Nanobody design against a Rhodobacterales phage tail assembly chaperone

Target, phage tail assembly chaperone protein (E, or 41 or 14) from Rhodobacterales: MDLPITISLKRPITVDGKTIDSLTFDEPTIGAQIDYAELEDELGLAEMRHALANAGASDTGPDGIPASVSMRVTQFWIEALAGLPKGAARGIKASDQMAVNTAVDAVLSVQAAGSDEAPEVGNESPAL

Starting nanobody (numbered sequentially, not by an antibody scheme): EVQLVESGGGLVQAGGSLRLSCVASGITLFSPALAWYRQPPGNERDWVATILFFTTDYADSVKGRFTVSRDNAKNTLYLQMNSLEPEDTATYYCWDGDEKIWGQGTLVTVSS

Modelled complex:
Amino acid sequence: MDLPITISLKRPITVDGKTIDSLTFDEPTIGAQIDYAELEDELGLAEMRHALANAGASDTGPDGIPASVSMRVTQFWIEALAGLPKGAARGIKASDQMAVNTAVDAVLSVQAAGSDEAPEVGNESPAL
Amino acid sequence: EVQLVESGGGLVQAGGSLRLSCVASGITLFSPALAWYRQPPGNERDWVATILFFTTDYADSVKGRFTVSRDNAKNTLYLQMNSLEPEDTATYYCWDGDEKIWGQGTLVTVSS
Repeated sequence: MDLPITISLKRPITVDGKTIDSLTFDEPTIGAQIDYAELEDELGLAEMRHALANAGASDTGPDGIPASVSMRVTQFWIEALAGLPKGAARGIKASDQMAVNTAVDAVLSVQAAGSDEAPEVGNESPAL
Repeated sequence: EVQLVESGGGLVQAGGSLRLSCVASGITLFSPALAWYRQPPGNERDWVATILFFTTDYADSVKGRFTVSRDNAKNTLYLQMNSLEPEDTATYYCWDGDEKIWGQGTLVTVSS
């Protein structure tokens, strides 16, 4: 998958008084990676990962992820990858949500597959 | 109902590679929390790797050799296994954190 990825919005949004009818998603910046690590701390994601790792000795498995947590993570990455101000993704209409989420997933999957280094976001990619 | 189906297992020589797939049926999207586990013959099920949203984590024994990834458009979780060793011989299971279900498992046998 080649970067950047551009999505045309079915329902344009207003950002700082300007009408935006497309979003362009590019690779995360170091700043975005740092900000995401802080969000993970706020949401307790390290604890959730530990629960998943520890559940392997049990058939019961760990609890699922709350929807509010998932929505906050999604909002963060939409804004970070598309260069939007905080809160702007809240204006994206439901009819555009699938296309936007798919683009975010594609960008972040390309980065995970091609990453050579262990980033500061609290996880390691396989070393090359 | 929702089921997870692993595939891609088989017999491979040490140093070889395999890619496992886990496909979810009966749902449109995987949950944000997905994992791979393995159960060596005669042993307990061990954690291998987790993907939570876009952050991955790995057991020390597989770091640098295994890579977890997901393709939400295909509703599929992958495990790329490189530089396989006989100690990697196990039945590999995927797990979905929201549905709280296990797959049926796929056997990987690594010969010396």

All structures and effects described here are predicted by computation, and none has been checked by experiment.

1. The starting design, the first template, receives L52Y, Y58Q and D98E, and the predicted effect is negative. In the template, binder L52 in CDR2 lies against target L45, M48, R49 and I65, binder D98 in CDR3 hydrogen-bonds to the target I65 backbone, and binder Y58 has no lasting contact. The candidate cannot be placed reliably on the target, so its contacts offer no explanation.

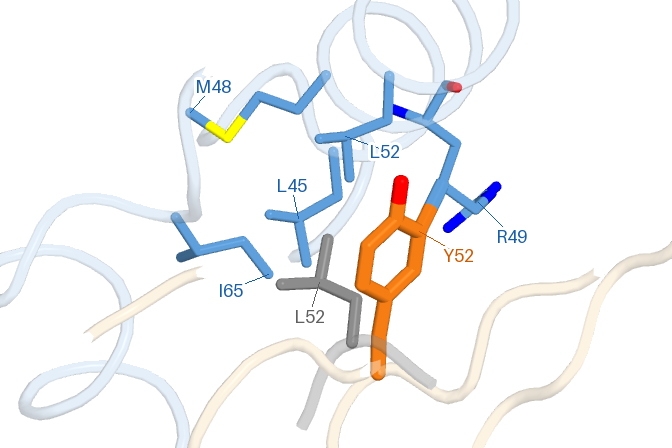
Binder L52Y with target L45, M48, R49, L52 and I65; in the close-ups, old side chains are gray, new ones orange and target residues blue. Dashes in these pictures mark polar contacts in a single prediction; the text counts only contacts that most of the models share.

2. Y58M alone leaves predicted binding about unchanged. Neither tyrosine nor methionine keeps hold of the target from this CDR2 position, which suggests that it contributes little to the interface. The template stays.

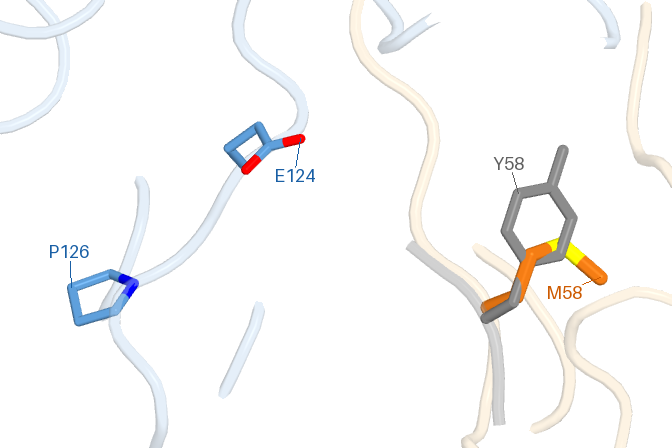
Binder Y58M with target E124 and P126.

3. With L52D, F54L and K100R, the candidate is a poorer predicted binder. Its placement is uncertain. In the template, binder F54 rests on target W77, D105 and L108, and binder K100 forms a salt bridge with target D63. Arginine keeps that positive charge, so the likelier costs are the lost ring at binder position 54 and a carboxylate in the largely nonpolar surroundings of position 52.

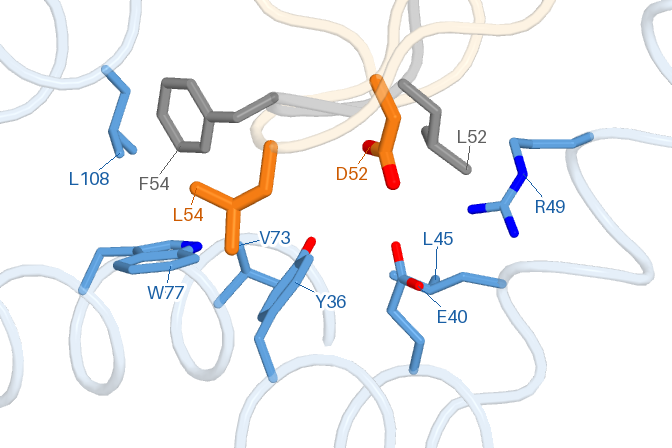
Binder L52D and F54L laid onto the template's pose, with target L45, R49, W77 and L108.

4. P32T and W95L together have a negative predicted effect. Both remove rings from the interface: binder P32 in CDR1 touches target I65, and binder W95 in CDR3 covers target L52, G61 and P62. No dependable arrangement emerges for the candidate. A looser CDR1 or a smaller contact surface on CDR3 could be responsible.

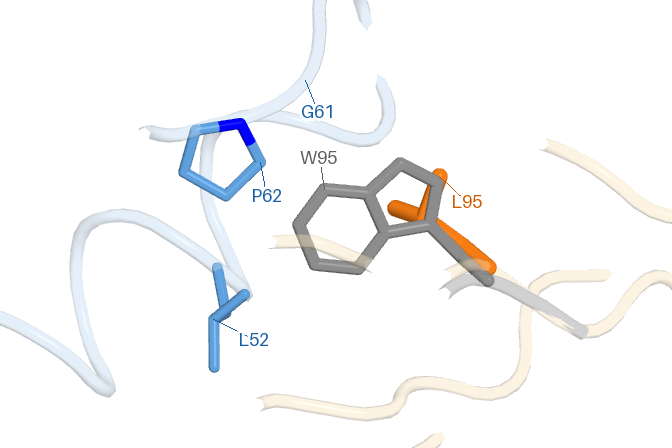
Binder W95L laid onto the template's pose, with target L52, G61 and P62.

5. Combining F53Y with F54L gives a poorer predicted binder. The template's F53 sits among target L45, I65, V69, S70 and V73, a mostly hydrophobic patch where an added hydroxyl may be costly to bury. Leucine at binder position 54 also offers less surface to target W77. With the binding mode unresolved, neither explanation can be singled out.

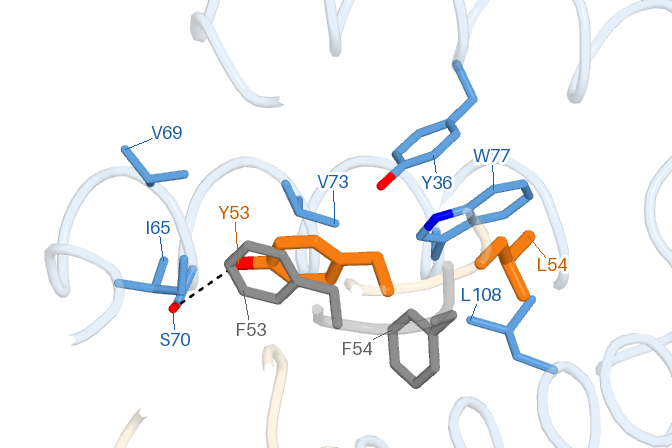
Binder F53Y and F54L with target I65, V69, S70, V73, W77 and L108.

6. For L52F, F53D and K100R, the predicted effect is strongly negative. The candidate finds no well-defined position on the target. F53D is the chemical suspect, since it puts a charge where phenylalanine meets the aliphatic side chains of target L45, I65, V69 and V73, but it is not tested alone.

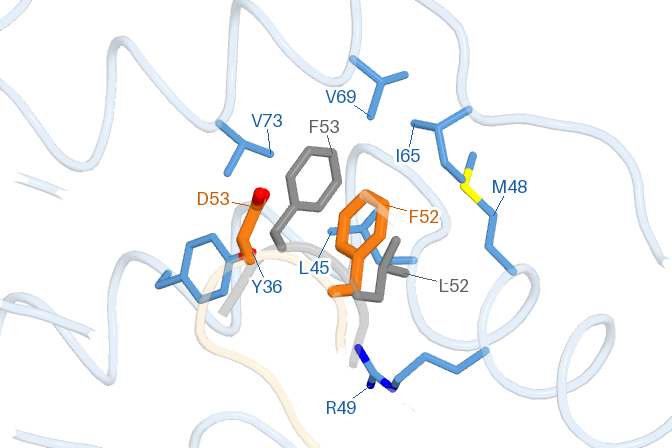
Binder F53D and L52F laid onto the template's pose, with target L45, M48, I65, V69 and V73.

7. T50N yields a better predicted binder, which becomes the template. Asparagine touches target L52 as threonine does, but the nanobody shifts. Binder F30 now reaches target M98 and N101, and binder P32 reaches target S70. Meanwhile, binder L52 leaves target L45 and I65, and binder T55 loses its hydrogen bond to target E40. The benefit may come from this repositioning, since the local contact does not explain it.

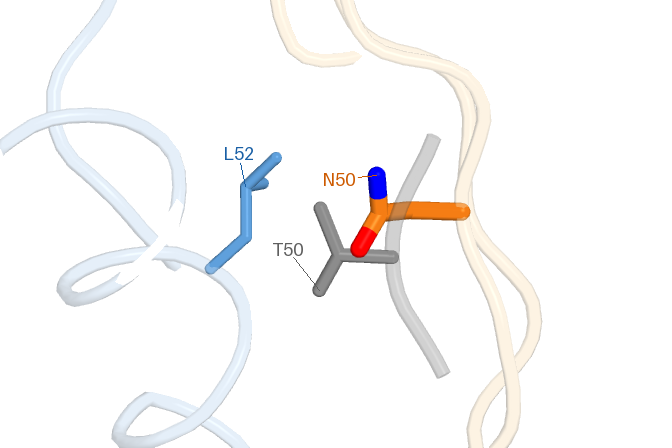
Binder T50N with target L52.

8. Adding F30N and G97Y produces a much poorer predicted binder. In the template, binder F30 leans on target M98 and N101, while binder G97 only grazes target G64. The new complex is too uncertain to interpret. Losing the CDR1 ring could hurt, as could fitting a bulky, rigid ring into CDR3.

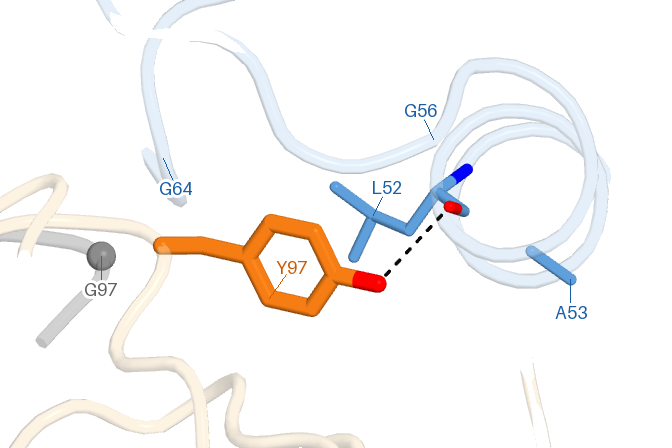
Binder G97Y with target L52, A53, G56 and G64.

9. The predicted effect of L52M is negative. Leucine contacts target M48, R49 and L52; methionine keeps the first two and exchanges the last for target L45 and I65. As the nanobody moves, its T55 regains the bond to target E40, but its P32 leaves target S70 and its F54 leaves target V104. This partly reverses the changes seen with T50N, which may account for the decline.

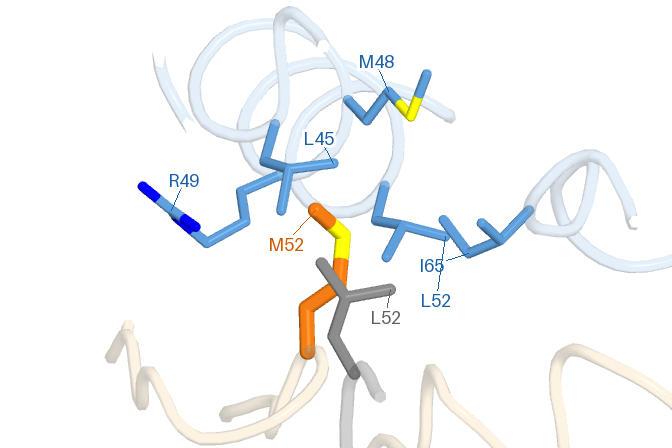
Binder L52M with target L45, M48, R49, L52 and I65.

10. The candidate carrying T28S and L52I is a poorer predicted binder. Binder position 28 has no persistent contact in either form, and isoleucine meets the same target residues as leucine. The pose moves, however, and despite new hydrogen bonds, binder F30 loses target M98 and N101 and binder P32 loses target S70. Weaker CDR1 contact is a plausible cause.

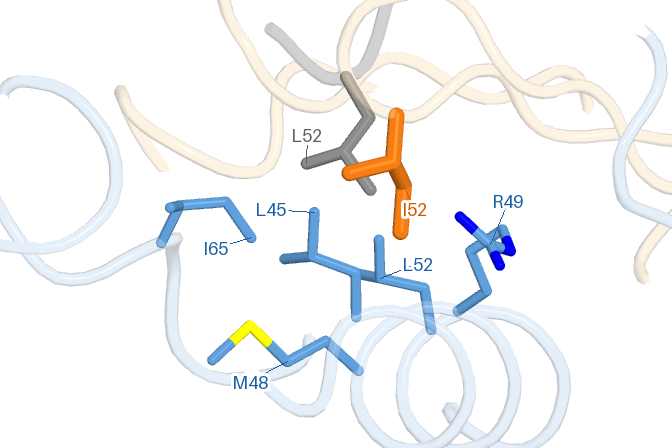
Binder L52I with target L45, M48, R49, L52 and I65.

11. L52F with F54Y has a roughly neutral predicted effect. Binder F52 adds target L45 and I65 to leucine's contacts, and binder D57 gains a salt bridge to target R49. Binder Y54 retains target V73, W77, V104 and L108 but loses T74 and D105. Gains and losses may cancel, and neither mutation is carried forward from this candidate.

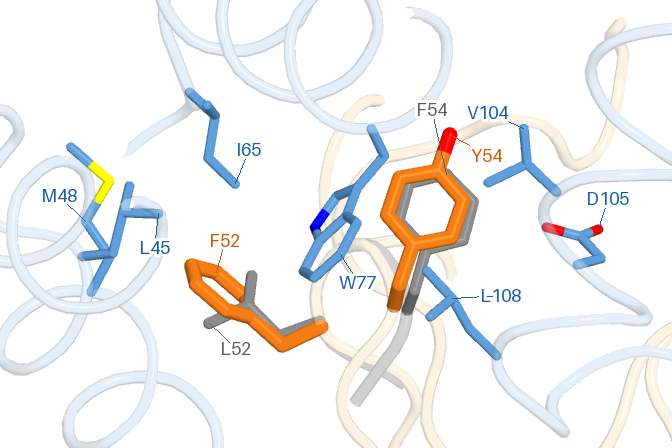
Binder F54Y and L52F with target L45, M48, I65, W77, V104 and L108.

12. P32N makes the design a poorer predicted binder. Proline rests against target I65 and S70, whereas asparagine holds neither. In the shifted complex, binder F30 also loses its contacts, and binder Y37 loses a hydrogen bond to the target L52 backbone. Proline probably supplies both a small nonpolar surface and a useful constraint on CDR1.

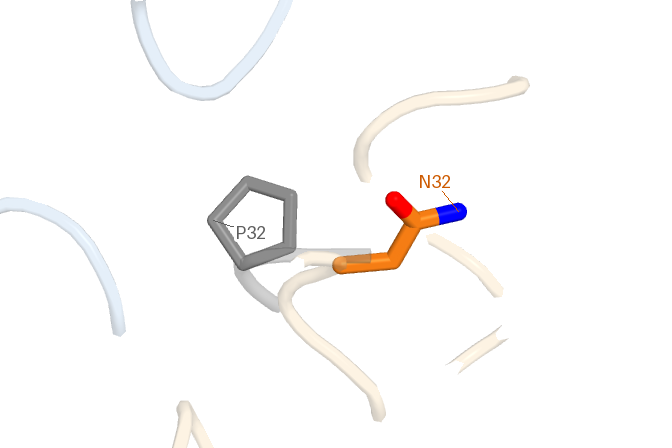
Binder P32N, with the old binder laid onto the new pose and no target residue near enough to draw.

13. On its own, L52F gives neither a better nor a poorer predicted binder. The ring again extends to target L45 and I65, and binder D57 pairs with target R49. In exchange, binder R45 loses target G56 and binder W102 loses its bond to the target D59 backbone. The site appears to accept phenylalanine without rewarding it, and the template keeps leucine.

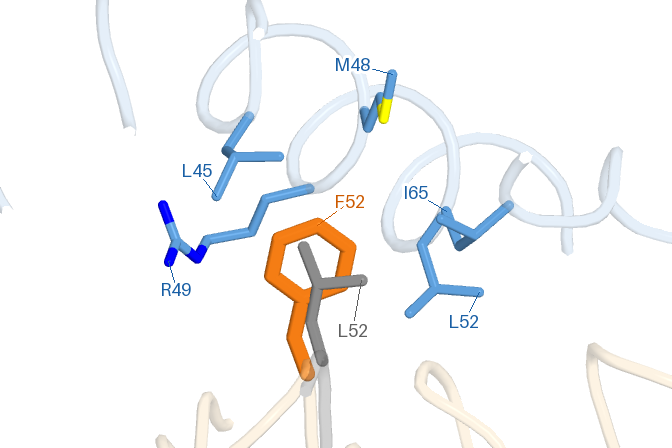
Binder L52F with target L45, M48, R49, L52 and I65.

14. L52K, T56V and D57K have a large negative predicted effect. In the template, binder L52 lies against target R49, binder D57 brushes it, and binder T56 has no regular partner. The candidate has no trustworthy pose, but repulsion between the new lysines and that arginine is a reasonable inference, as is the cost of a charge beside target M48.

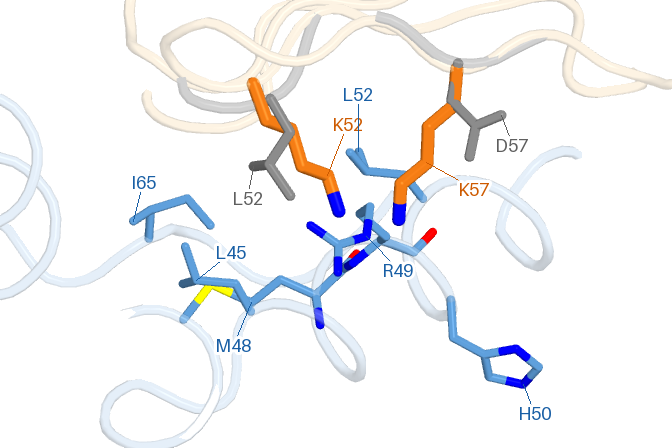
Binder L52K and D57K laid onto the template's pose, with target M48, R49, H50 and L52.

15. F30V paired with T56S gives a poorer predicted binder. Valine does not maintain phenylalanine's contacts with target M98 and N101, while binder position 56 remains unengaged. The nanobody shifts, gaining some CDR2 contacts but separating its P32 from target S70 and its F54 from target V104. The lost ring seems the likelier cause, though the mutations are not separated.

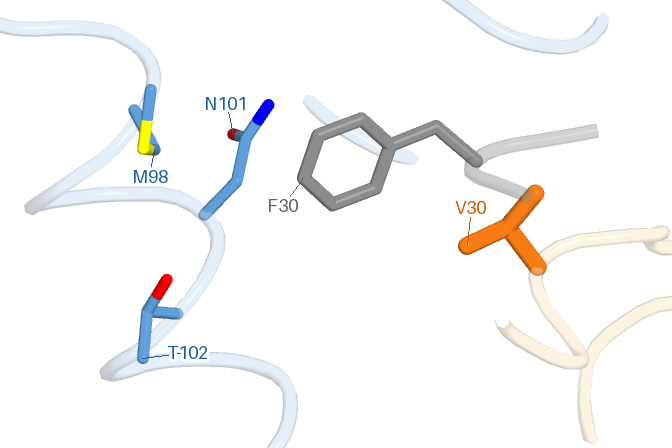
Binder F30V with target M98, N101 and T102.

16. For N50Q, F53L and G97L, the predicted effect is positive, and all three enter the template. Binder Q50 still touches target L52, and its longer side chain hydrogen-bonds to the backbone of target R49 and A53. Binder L53 keeps most of the hydrophobic patch, giving up target V69. Binder L97 spreads over target L52, P62, D63 and G64, where glycine offers almost nothing. The pose shifts, and binder D57 forms a salt bridge with target R49. Both the new bonds and the added packing could contribute.

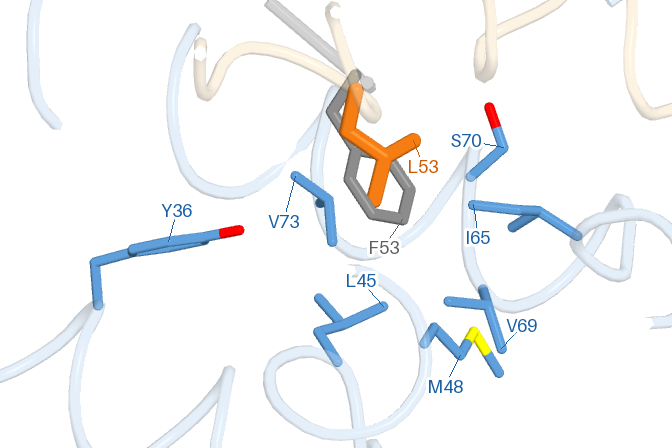
Binder F53L with target L45, I65, V69, S70 and V73.

17. With F30N and Q50T, the candidate is a poorer predicted binder. Binder position 30 now lacks stable contacts both before and after mutation. Threonine at position 50 loses glutamine's backbone hydrogen bonds and scarcely reaches target L52, while binder L52 and L53 slip off target I65. This suggests that glutamine's reach matters, although F30N may share the blame.

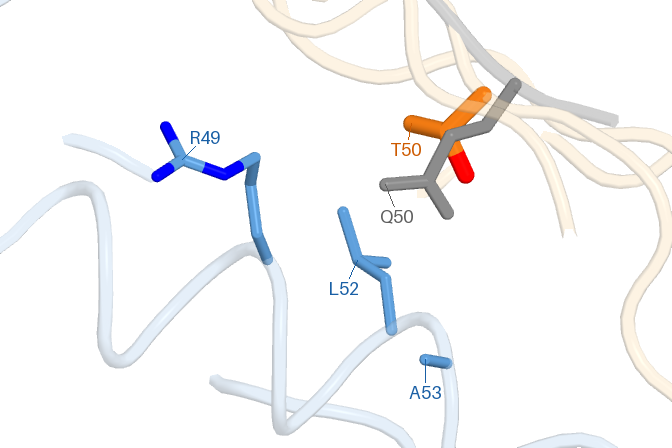
Binder Q50T with target R49, L52 and A53.

18. F30H alone has a strongly negative predicted effect. The pose shifts, yet neither residue consistently touches the target, so the contacts do not explain the result. Phenylalanine might help shape CDR1 in a way that the more polar histidine cannot.

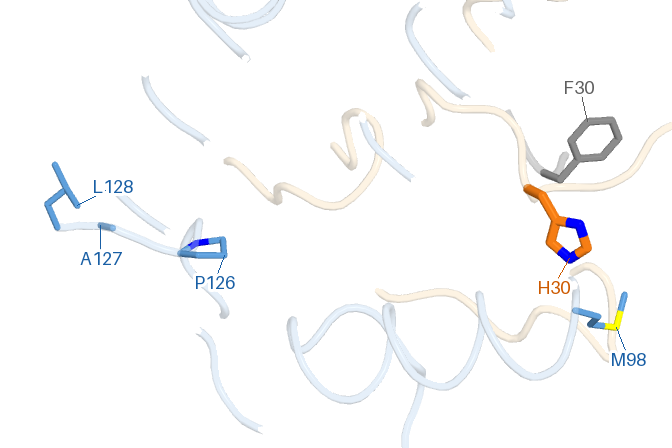
Binder F30H with target M98, P126, A127 and L128.

19. F54Y and D98N together give a better predicted binder, and both are kept. Binder Y54 stays against target V73, T74, W77, V104 and L108, losing D105 but adding a hydrogen bond to T74. Binder N98 preserves the bond to the target I65 backbone and also settles against target G64 and I65, perhaps because a neutral amide is easier to bury. F54Y lacks that new hydrogen bond in candidate 11, so its value may depend on context, and neither mutation can take sole credit.

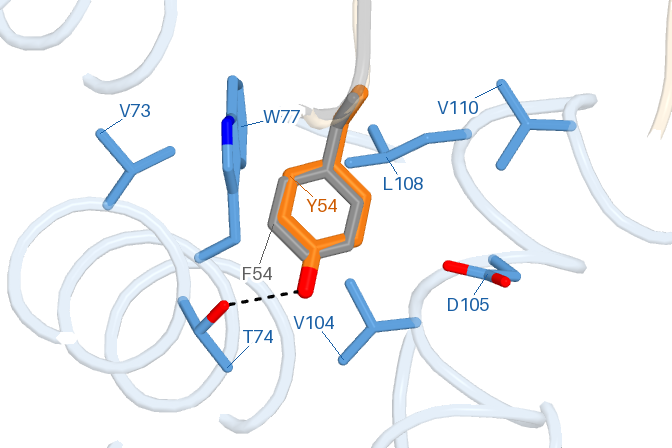
Binder F54Y with target V73, T74, W77, V104, D105 and L108.

Candidate 19 is the best design overall and a far better predicted binder than the start, with a confidently modelled interface. It carries T50Q (by way of asparagine), F53L, F54Y, G97L and D98N.

Final nanobody: EVQLVESGGGLVQAGGSLRLSCVASGITLFSPALAWYRQPPGNERDWVAQILLYTTDYADSVKGRFTVSRDNAKNTLYLQMNSLEPEDTATYYCWDLNEKIWGQGTLVTVSS

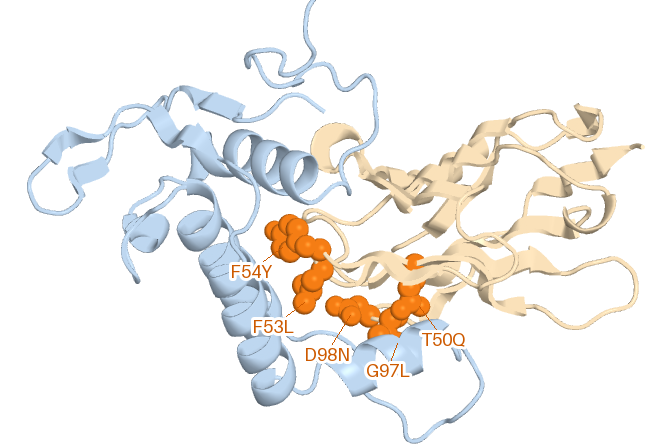
The whole final complex, with the target pale blue, the binder pale orange and the side chains that differ from the start as orange spheres.

Against this target, the predictions favor a hydrophobic CDR2 core edged by polar contacts. Binder position 52 suits leucine or phenylalanine against target M48, R49, L52 and I65, and position 53 takes the same residues against target L45, I65 and V73. Position 54 favors an aromatic ring beside target W77 and L108, where tyrosine can also bond to target T74. At the edge, binder Q50 supplies an amide long enough to reach the backbone of target R49 and A53, and binder D57 complements the charge of target R49.

Outside CDR2, the favored design has a nonpolar L97 against target L52 and G64, a neutral N98 bonding to the target I65 backbone, and P32 resting on that same isoleucine. The binder framework also takes part: Y37 bonds to the target backbone from L52 to A55, while binder R70 and N72 engage target D105.

The predictions argue against charges at binder positions 52 and 53, lysine near target R49 and leucine at binder position 54, although that evidence comes from combined mutations. Hydrophobicity alone is not enough at binder position 52, where methionine lowers predicted binding. They also favor leaving binder P32 and F30 intact: every candidate that replaces either is a poorer predicted binder, even when F30 has no lasting contact with the target.